# Mutating a nanobody against a VapC family toxin

The target, a type II toxin-antitoxin system VapC family toxin from Caulobacteraceae: MRLLLDTHVLIWAARDPGRLSERVRDLLQDPGNDLFVSVVAAYEIEFKRDRDPDVAALPAQLTPILQQMDMEWLLLTNRHAALAGKLPRIHGDPFDRFIIAQARIEEAGLVTKDAKIAAYGIPTIW

The starting binder, a 116-residue nanobody: QVQLQESGGGLVQPGGSLRLSCAASGDVSSIRIVGWYRQSPGKQRELVATIFSNGFTYHVYSVKGRFTISRENAKNAWYLQMNSLKPEDTGVYYCHARLRSREKSWGQGTQVTVSS

Backbone model:
């Protein structure tokens, strides 16, 4: 499966895997899956680093974390950004709207605990 | 390209043990992650265990404590030691490799039957 992780799932996978469901832990450890993290998650992490102690504890460089977990950066395209700007503001967090748009265009399942994201009509996994 | 060959399957009584082997040939240095999967009758193929190039291992809950994935670097081989086998462990077991290029390679599978 092609799986796109939301920012919180990346943080929990790196720092506190016990907060992931058993289903999500199995999916992240399954080398048959293609695991993606949006470059927007990198922006969100740095934007929040001074305000969130869980984010503050993350290393300054995220790419080694992704490499260790066999995850790949998903770059942000003009198509992704344009769709994100058109999404309804059902979810107030603009970072999530970018990631939702990417999941739709790239036909990836979005790994997230946030039930409100289902309102966008994309496959969500928890 | 990488080719994988499983061996070591067979018929075993409940409570018994088997050791599956996965031998790799071709561009073996490109292998980053190896997984064992099984397909039980009437079910989809499922992950059993994973071993990463750094030596970290993961076992799914249903086999944790009974099965152990391991690697022998000198032989380019991976193993699944299966202890305390149960009838529900019956299925075709597949070796899988994830390469540095992100390509995937599968073996042809080996049958494991746990039956009295």

The site centred on a target loop, Asp30-Pro31-Gly32, with Asp26 and Gln29 on the preceding helix and Asp34, Asp70 and Glu72 forming an acidic patch nearby. The nanobody surrounded the proline with Ile33, Tyr37, Thr50, His96 and Arg98, laid Tyr58 against the helix, and met the acidic patch with basic side chains, mostly from CDR3. Numbering runs sequentially along each chain and follows no antibody scheme.

All the structures were modelled, so every contact and binding effect here is a prediction rather than a measurement.

## Mutant 1

Predicted binding for Arg32Ser + Tyr58Asn + His96Trp was far weaker than for the starting design. Arg32 had paired with the target's Asp70, Tyr58 had hydrogen-bonded to its Asp26, and His96 had rested on its Pro31. The mutant could not be placed reliably, and any of the three changes might have been responsible.

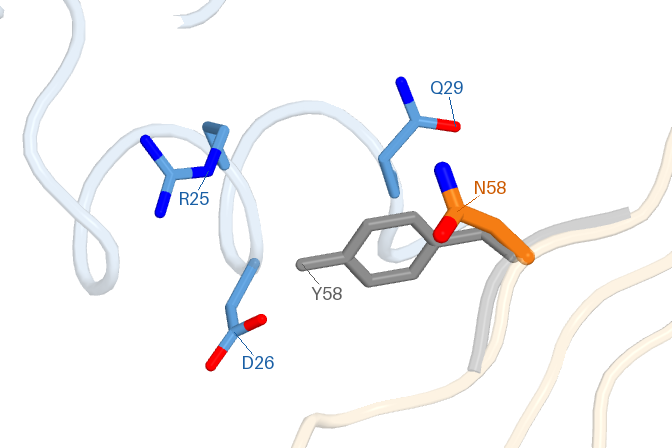
Tyr58Asn overlaid on the earlier pose, with the old side chain gray, the new one orange, and target Arg25, Asp26 and Gln29 blue. These views use one predicted model apiece and draw its polar contacts as dashes; some don't hold up in repeat predictions, and the text doesn't count them.

## Mutant 2

For Phe52Trp + Arg98Lys, the computed verdict was an improved binder. Where Phe52 had touched target Gln29, the larger indole lay against Gln68, Met69 and Asp70. Lys98 gave up the salt bridge to target Asp34 but kept the one to Asp70, and it hydrogen-bonded to the backbone of Asn33 as well as Pro31. Either mutation could have supplied the gain, and both were carried forward in the current lead.

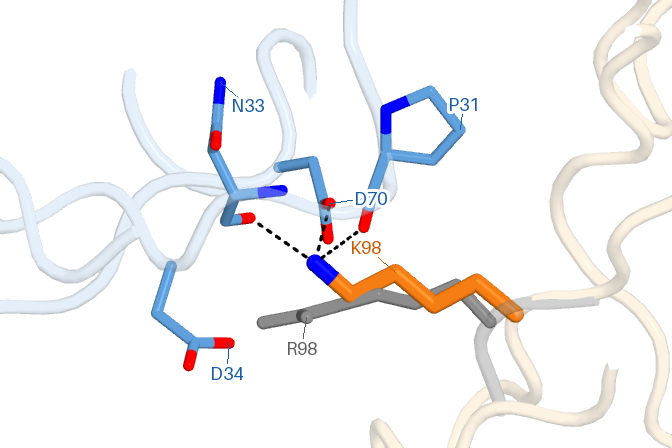
Arg98Lys beside target Pro31, Asn33, Asp34 and Asp70.

## Mutant 3

Thr50Ile + Phe56Leu + Tyr58Phe left the nanobody with far lower predicted affinity than the current lead. Thr50 had sat against target Pro31, while Phe56 had only grazed Gln29. No trustworthy pose emerged, but phenylalanine at 58 lacks the hydroxyl that suited target Asp26, which is one plausible cost.

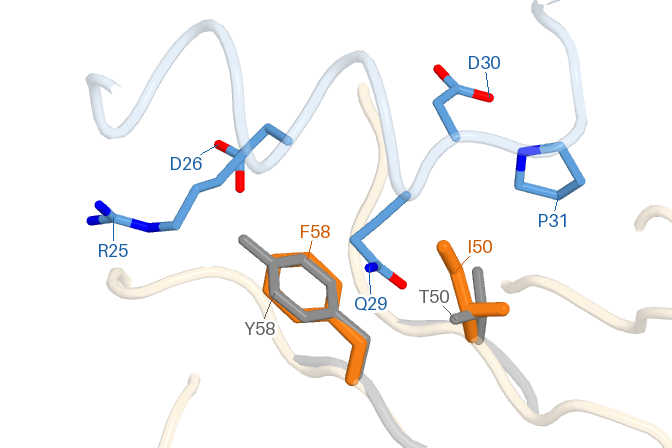
Tyr58Phe and Thr50Ile overlaid on the earlier pose, near target Asp26, Gln29 and Pro31.

## Mutant 4

Modelled binding for Ile33Val + Phe56Met + Arg102Tyr fell far below that of the current lead. Tyr102 still leaned on target Glu72, but the arginine's salt bridges to Asp70 and Glu72 were gone, as was its backbone hydrogen bond. Val33 no longer reached target Asp70, and Met56 found no lasting partner. Losing a positive charge beside two carboxylates probably contributed.

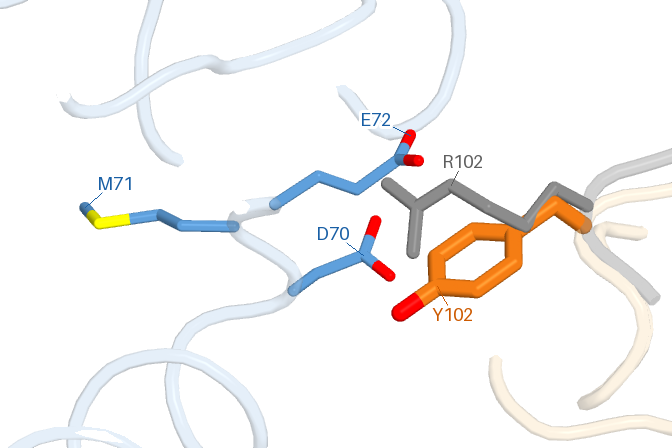
Arg102Tyr with target Asp70, Met71 and Glu72.

## Mutant 5

The prediction for Thr50Asn + Lys104Ala was a severely impaired binder relative to the current lead. Lys104 had held both the carboxylate of target Asp34 and the backbone of Gly32, which a methyl group cannot do. Asn50 put a polar amide where threonine had touched target Pro31. Both look unfavorable, though there was no dependable structure to check.

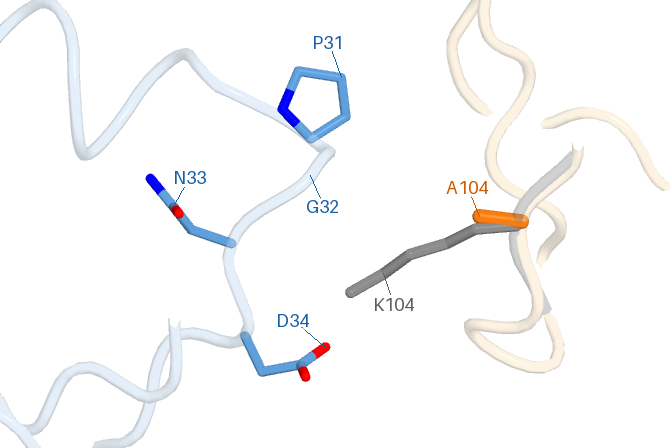
Lys104Ala overlaid on the earlier pose, beside target Pro31 through Asp34.

## Mutant 6

Arg32Thr + Tyr58Trp made the nanobody a weaker predicted binder than the current lead. Thr32 lost the arginine's hydrogen bond to the backbone of target Gln67. Trp58 stayed against target Gln29 but let go of Asp26, so a larger ring reproduced only part of the tyrosine's role.

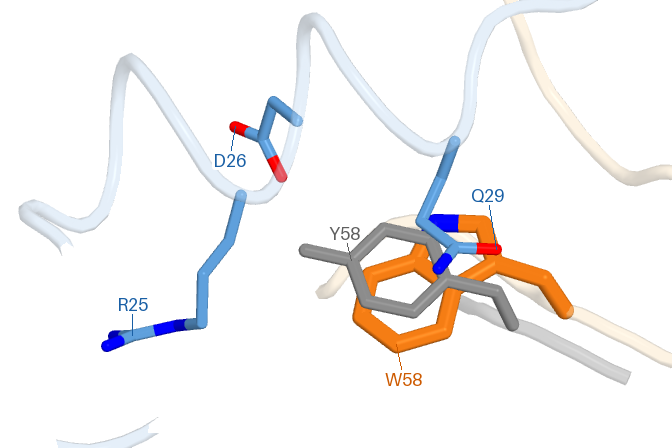
Tyr58Trp with target Arg25, Asp26 and Gln29.

## Mutant 7

Computed affinity for Arg32Gln + Tyr58Lys was much lower than for the current lead. Gln32 lost the bond to target Gln67 and merely brushed Asp70. Lys58 hydrogen-bonded to target Gln29 without pairing with Asp26. The binder's Trp52 also left target Gln68 and Met69, and its Tyr61 left Glu22, suggesting a wider disturbance.

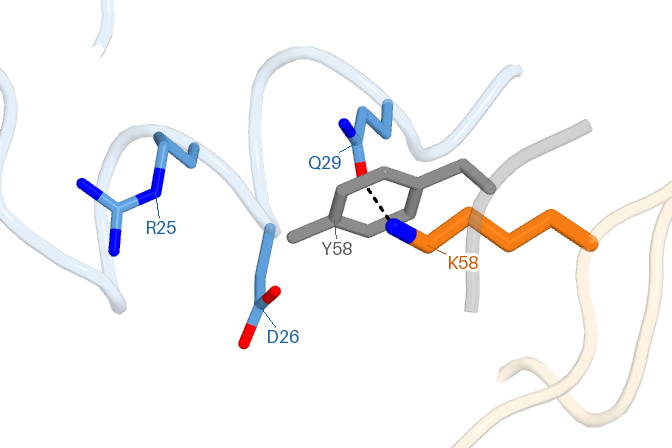
Tyr58Lys with target Arg25, Asp26 and Gln29.

## Mutant 8

Tyr58Gly + Lys98Phe came out as a badly impaired binder in the prediction, compared with the current lead. Glycine removed the ring that had covered target Asp26 and Gln29, and phenylalanine removed the amine that had paired with Asp70. How the mutant would sit remained uncertain.

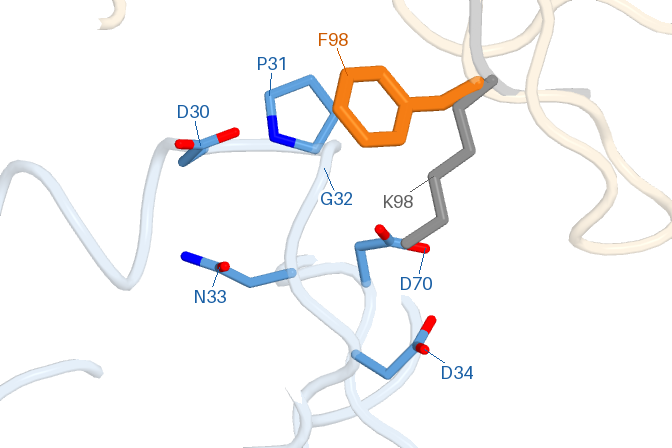
Lys98Phe overlaid on the earlier pose, near target Asp30 through Asp34 and Asp70.

## Mutant 9

Lys98Tyr + Arg102Lys sharply reduced predicted binding relative to the current lead. Both original residues had formed salt bridges with target Asp70. Tyrosine is uncharged, and lysine offers fewer hydrogen-bond donors than arginine, so the hold on the acidic patch may have loosened. No reliable pose was available to confirm this.

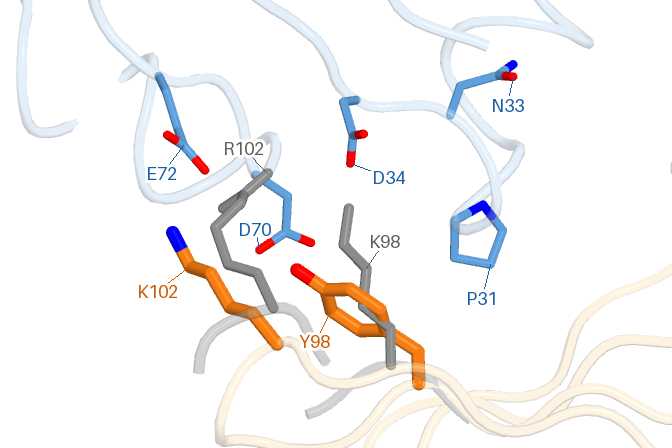
Lys98Tyr and Arg102Lys with target Pro31, Asp34, Asp70 and Glu72.

## Mutant 10

Expected binding strength for Ile33Leu + Tyr58Ser + Arg102Leu was far below that of the current lead. The mutations reshaped a side chain touching target Pro31, took the ring off Asp26 and Gln29, and removed a charge facing Asp70 and Glu72. With no convincing placement, their effects could not be separated.

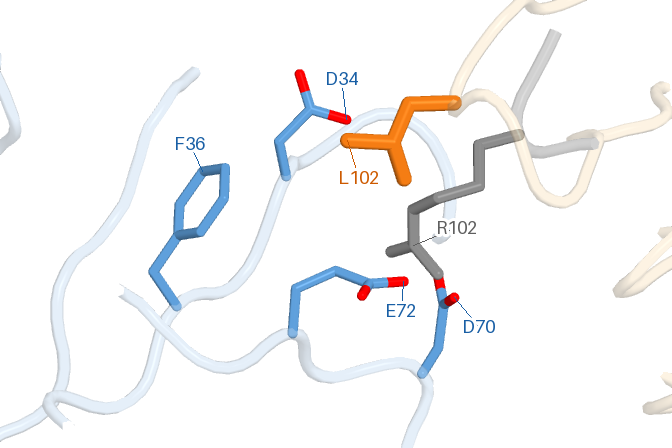
Arg102Leu with target Asp34, Phe36, Asp70 and Glu72.

## Mutant 11

For Tyr58Asp + Arg102Ile, the modelled verdict was a much poorer binder than the current lead. The pose was unresolved, but a carboxylate at 58 would be expected to repel the tyrosine's former partner, target Asp26. Isoleucine, meanwhile, could not replace the arginine's salt bridges to target Asp70 and Glu72.

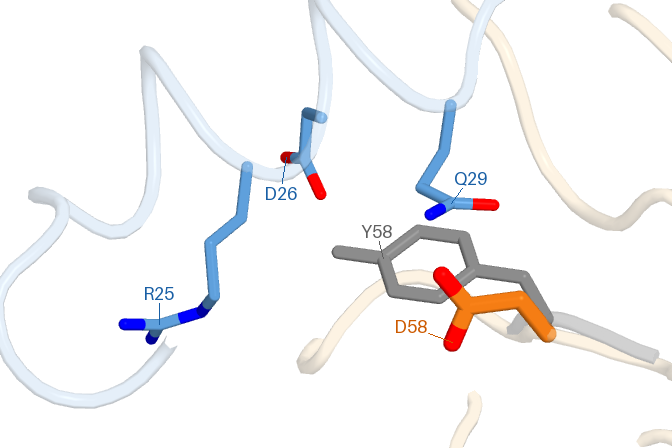
Tyr58Asp overlaid on the earlier pose, beside target Arg25, Asp26 and Gln29.

## Mutant 12

Trp52Tyr + Lys98Val rendered predicted binding far weaker than the current lead's. Tyr52 traded packing against target Gln68, Met69 and Asp70 for a hydrogen bond to Gln29. Val98 still touched target Pro31 but made none of the lysine's polar contacts. New bonds from the binder's Thr50 and Tyr58 to the target backbone apparently did not compensate.

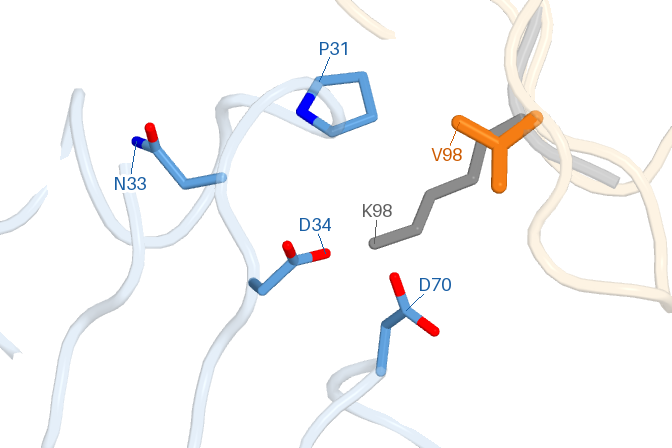
Lys98Val with target Pro31, Asn33, Asp34 and Asp70.

## Mutant 13

Predicted affinity for Arg32Lys + Phe56Leu was about level with the current lead, which was retained. Lys32 preserved the hydrogen bond to the backbone of target Gln67 and formed a salt bridge with Asp70. Leu56 had no persistent contact, but the phenylalanine had scarcely had one either. Either basic residue seemed to serve at 32.

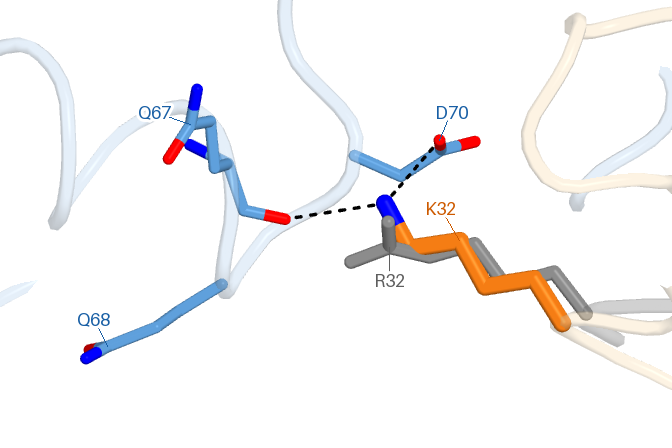
Arg32Lys with target Gln67, Gln68 and Asp70.

## Mutant 14

The computed verdict on Arg32Glu + Thr50Val was an impaired binder relative to the current lead. Glu32 lost the bond to target Gln67 and brought negative charge toward an acidic surface. Val50 touched target Pro31 as threonine had, although the binder's Lys98 lost its hydrogen bond to that proline's backbone. The charge reversal was the likelier cause.

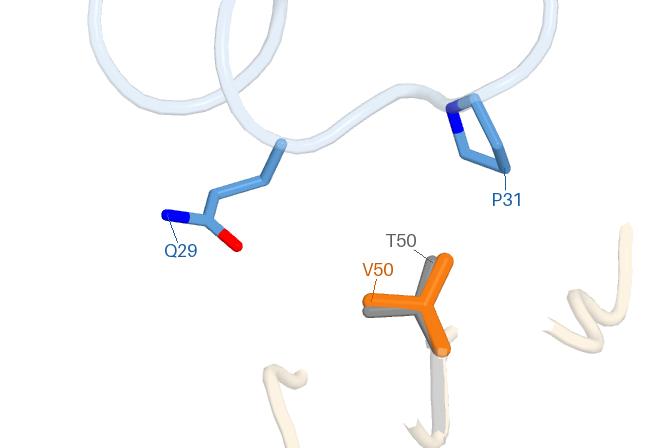
Thr50Val with target Gln29 and Pro31.

## Mutant 15

Phe56Val + Lys98Asn greatly weakened modelled binding compared with the current lead. Phe56 had been marginal to the interface, whereas Lys98 had linked the backbone of target Pro31 and Asn33 to Asp70. Suspicion therefore fell on the shorter, neutral asparagine, though the mutant gave no clear pose.

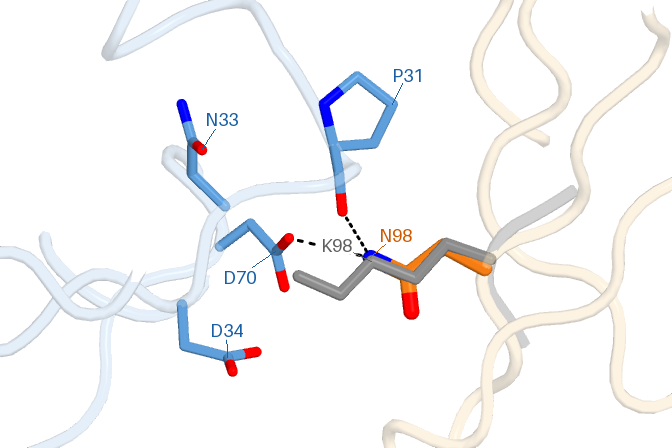
Lys98Asn with target Pro31, Asn33, Asp34 and Asp70.

## Mutant 16

Binding for Trp52Leu + Tyr58Thr was predicted to be far weaker than for the current lead. The two rings had covered target Gln68 through Asp70, and Asp26 and Gln29, respectively. Neither replacement kept a stable contact, presumably because the smaller side chains could not span the gap.

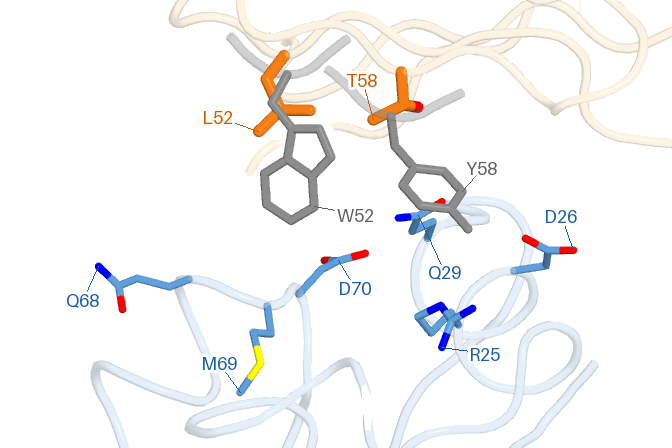
Trp52Leu and Tyr58Thr with target Asp26, Gln29, Gln68, Met69 and Asp70.

## Mutant 17

Ile33Ala + Thr50Val + His96Leu made the nanobody a stronger predicted binder than the current lead. All three new side chains touched target Pro31, with Val50 also reaching Gln29 and Ala33 giving up Asp70. The binder's Trp52 left target Gln68 and Met69 for Pro31, perhaps using room freed by the alanine. A more hydrophobic pocket for the proline ring is a reasonable explanation, but no single mutation can take the credit. This mutant became the current lead.

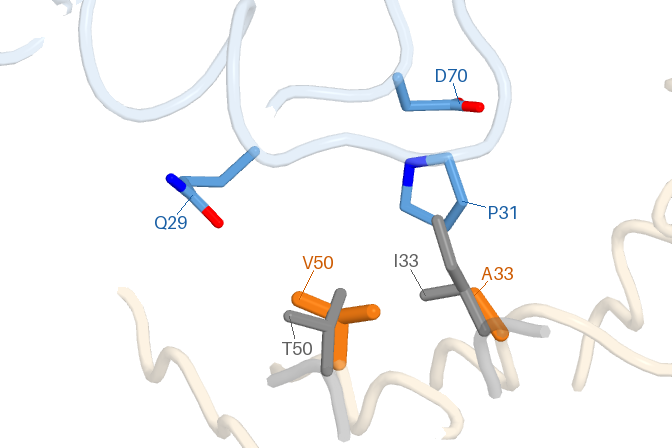
Thr50Val and Ile33Ala with target Gln29, Pro31 and Asp70.

## Mutant 18

For Phe56Arg + Tyr58Lys, the prediction was a far poorer binder than the current lead. Lys58 formed a salt bridge with target Asp26 and a hydrogen bond with Gln29, while Arg56 engaged nothing consistently. However, the binder's Trp52 slipped from target Pro31 and Asp70 to Gln29, and its Arg32 lost the bond to Gln67. A matching charge seemed no substitute for the tyrosine, though Arg56 may share the blame.

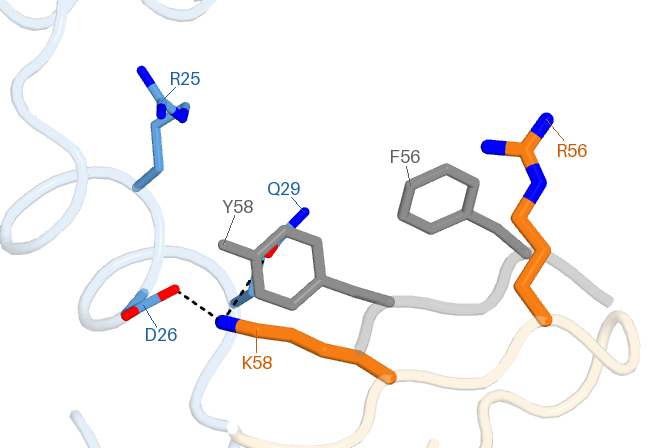
Tyr58Lys and Phe56Arg with target Arg25, Asp26 and Gln29.

## The final design

Mutant 17 was the best overall, with far better predicted binding than the starting nanobody. It carried Ile33Ala + Thr50Val + Phe52Trp + His96Leu + Arg98Lys.

Its sequence: QVQLQESGGGLVQPGGSLRLSCAASGDVSSIRAVGWYRQSPGKQRELVAVIWSNGFTYHVYSVKGRFTISRENAKNAWYLQMNSLKPEDTGVYYCLAKLRSREKSWGQGTQVTVSS

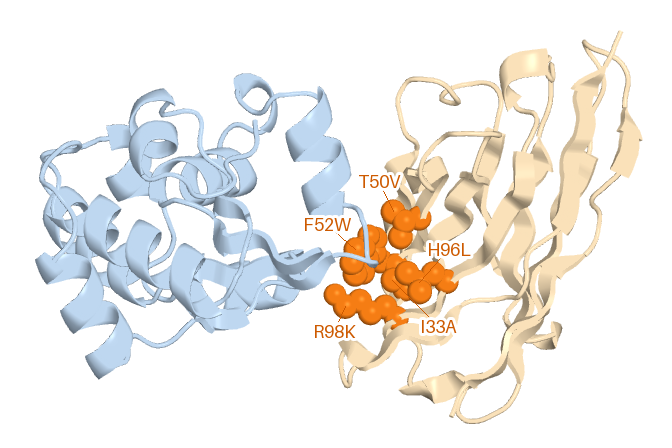
The final complex, with the target pale blue, the binder pale orange, and side chains that differ from the start as orange spheres.

## What this target wants from a binder

Every mutant combined mutations, so preferences at single positions are inferences. The predictions favored a nonpolar pocket around target Pro31, built from the binder's Ala33, Val50, Trp52 and Leu96. Beside it, framework residues Tyr37 and Leu47 contacted target Asp30, but neither was varied.

Toward the target's Asp34, Asp70 and Glu72, the predictions favored long, basic side chains that could make both salt bridges and backbone hydrogen bonds: Lys98, Arg102, Lys104, and arginine or lysine at 32. Against target Asp26 and Gln29 they favored Tyr58, which supplies both a ring and a hydroxyl. Every mutant that replaced it fared worse. Binder position 56 contributed little contact and tolerated leucine in one combination.

On this evidence, the changes to avoid in the binder are replacing Tyr58, shrinking Trp52, putting neutral residues at 32, 98, 102 or 104, and bringing new carboxylates up to this already acidic surface.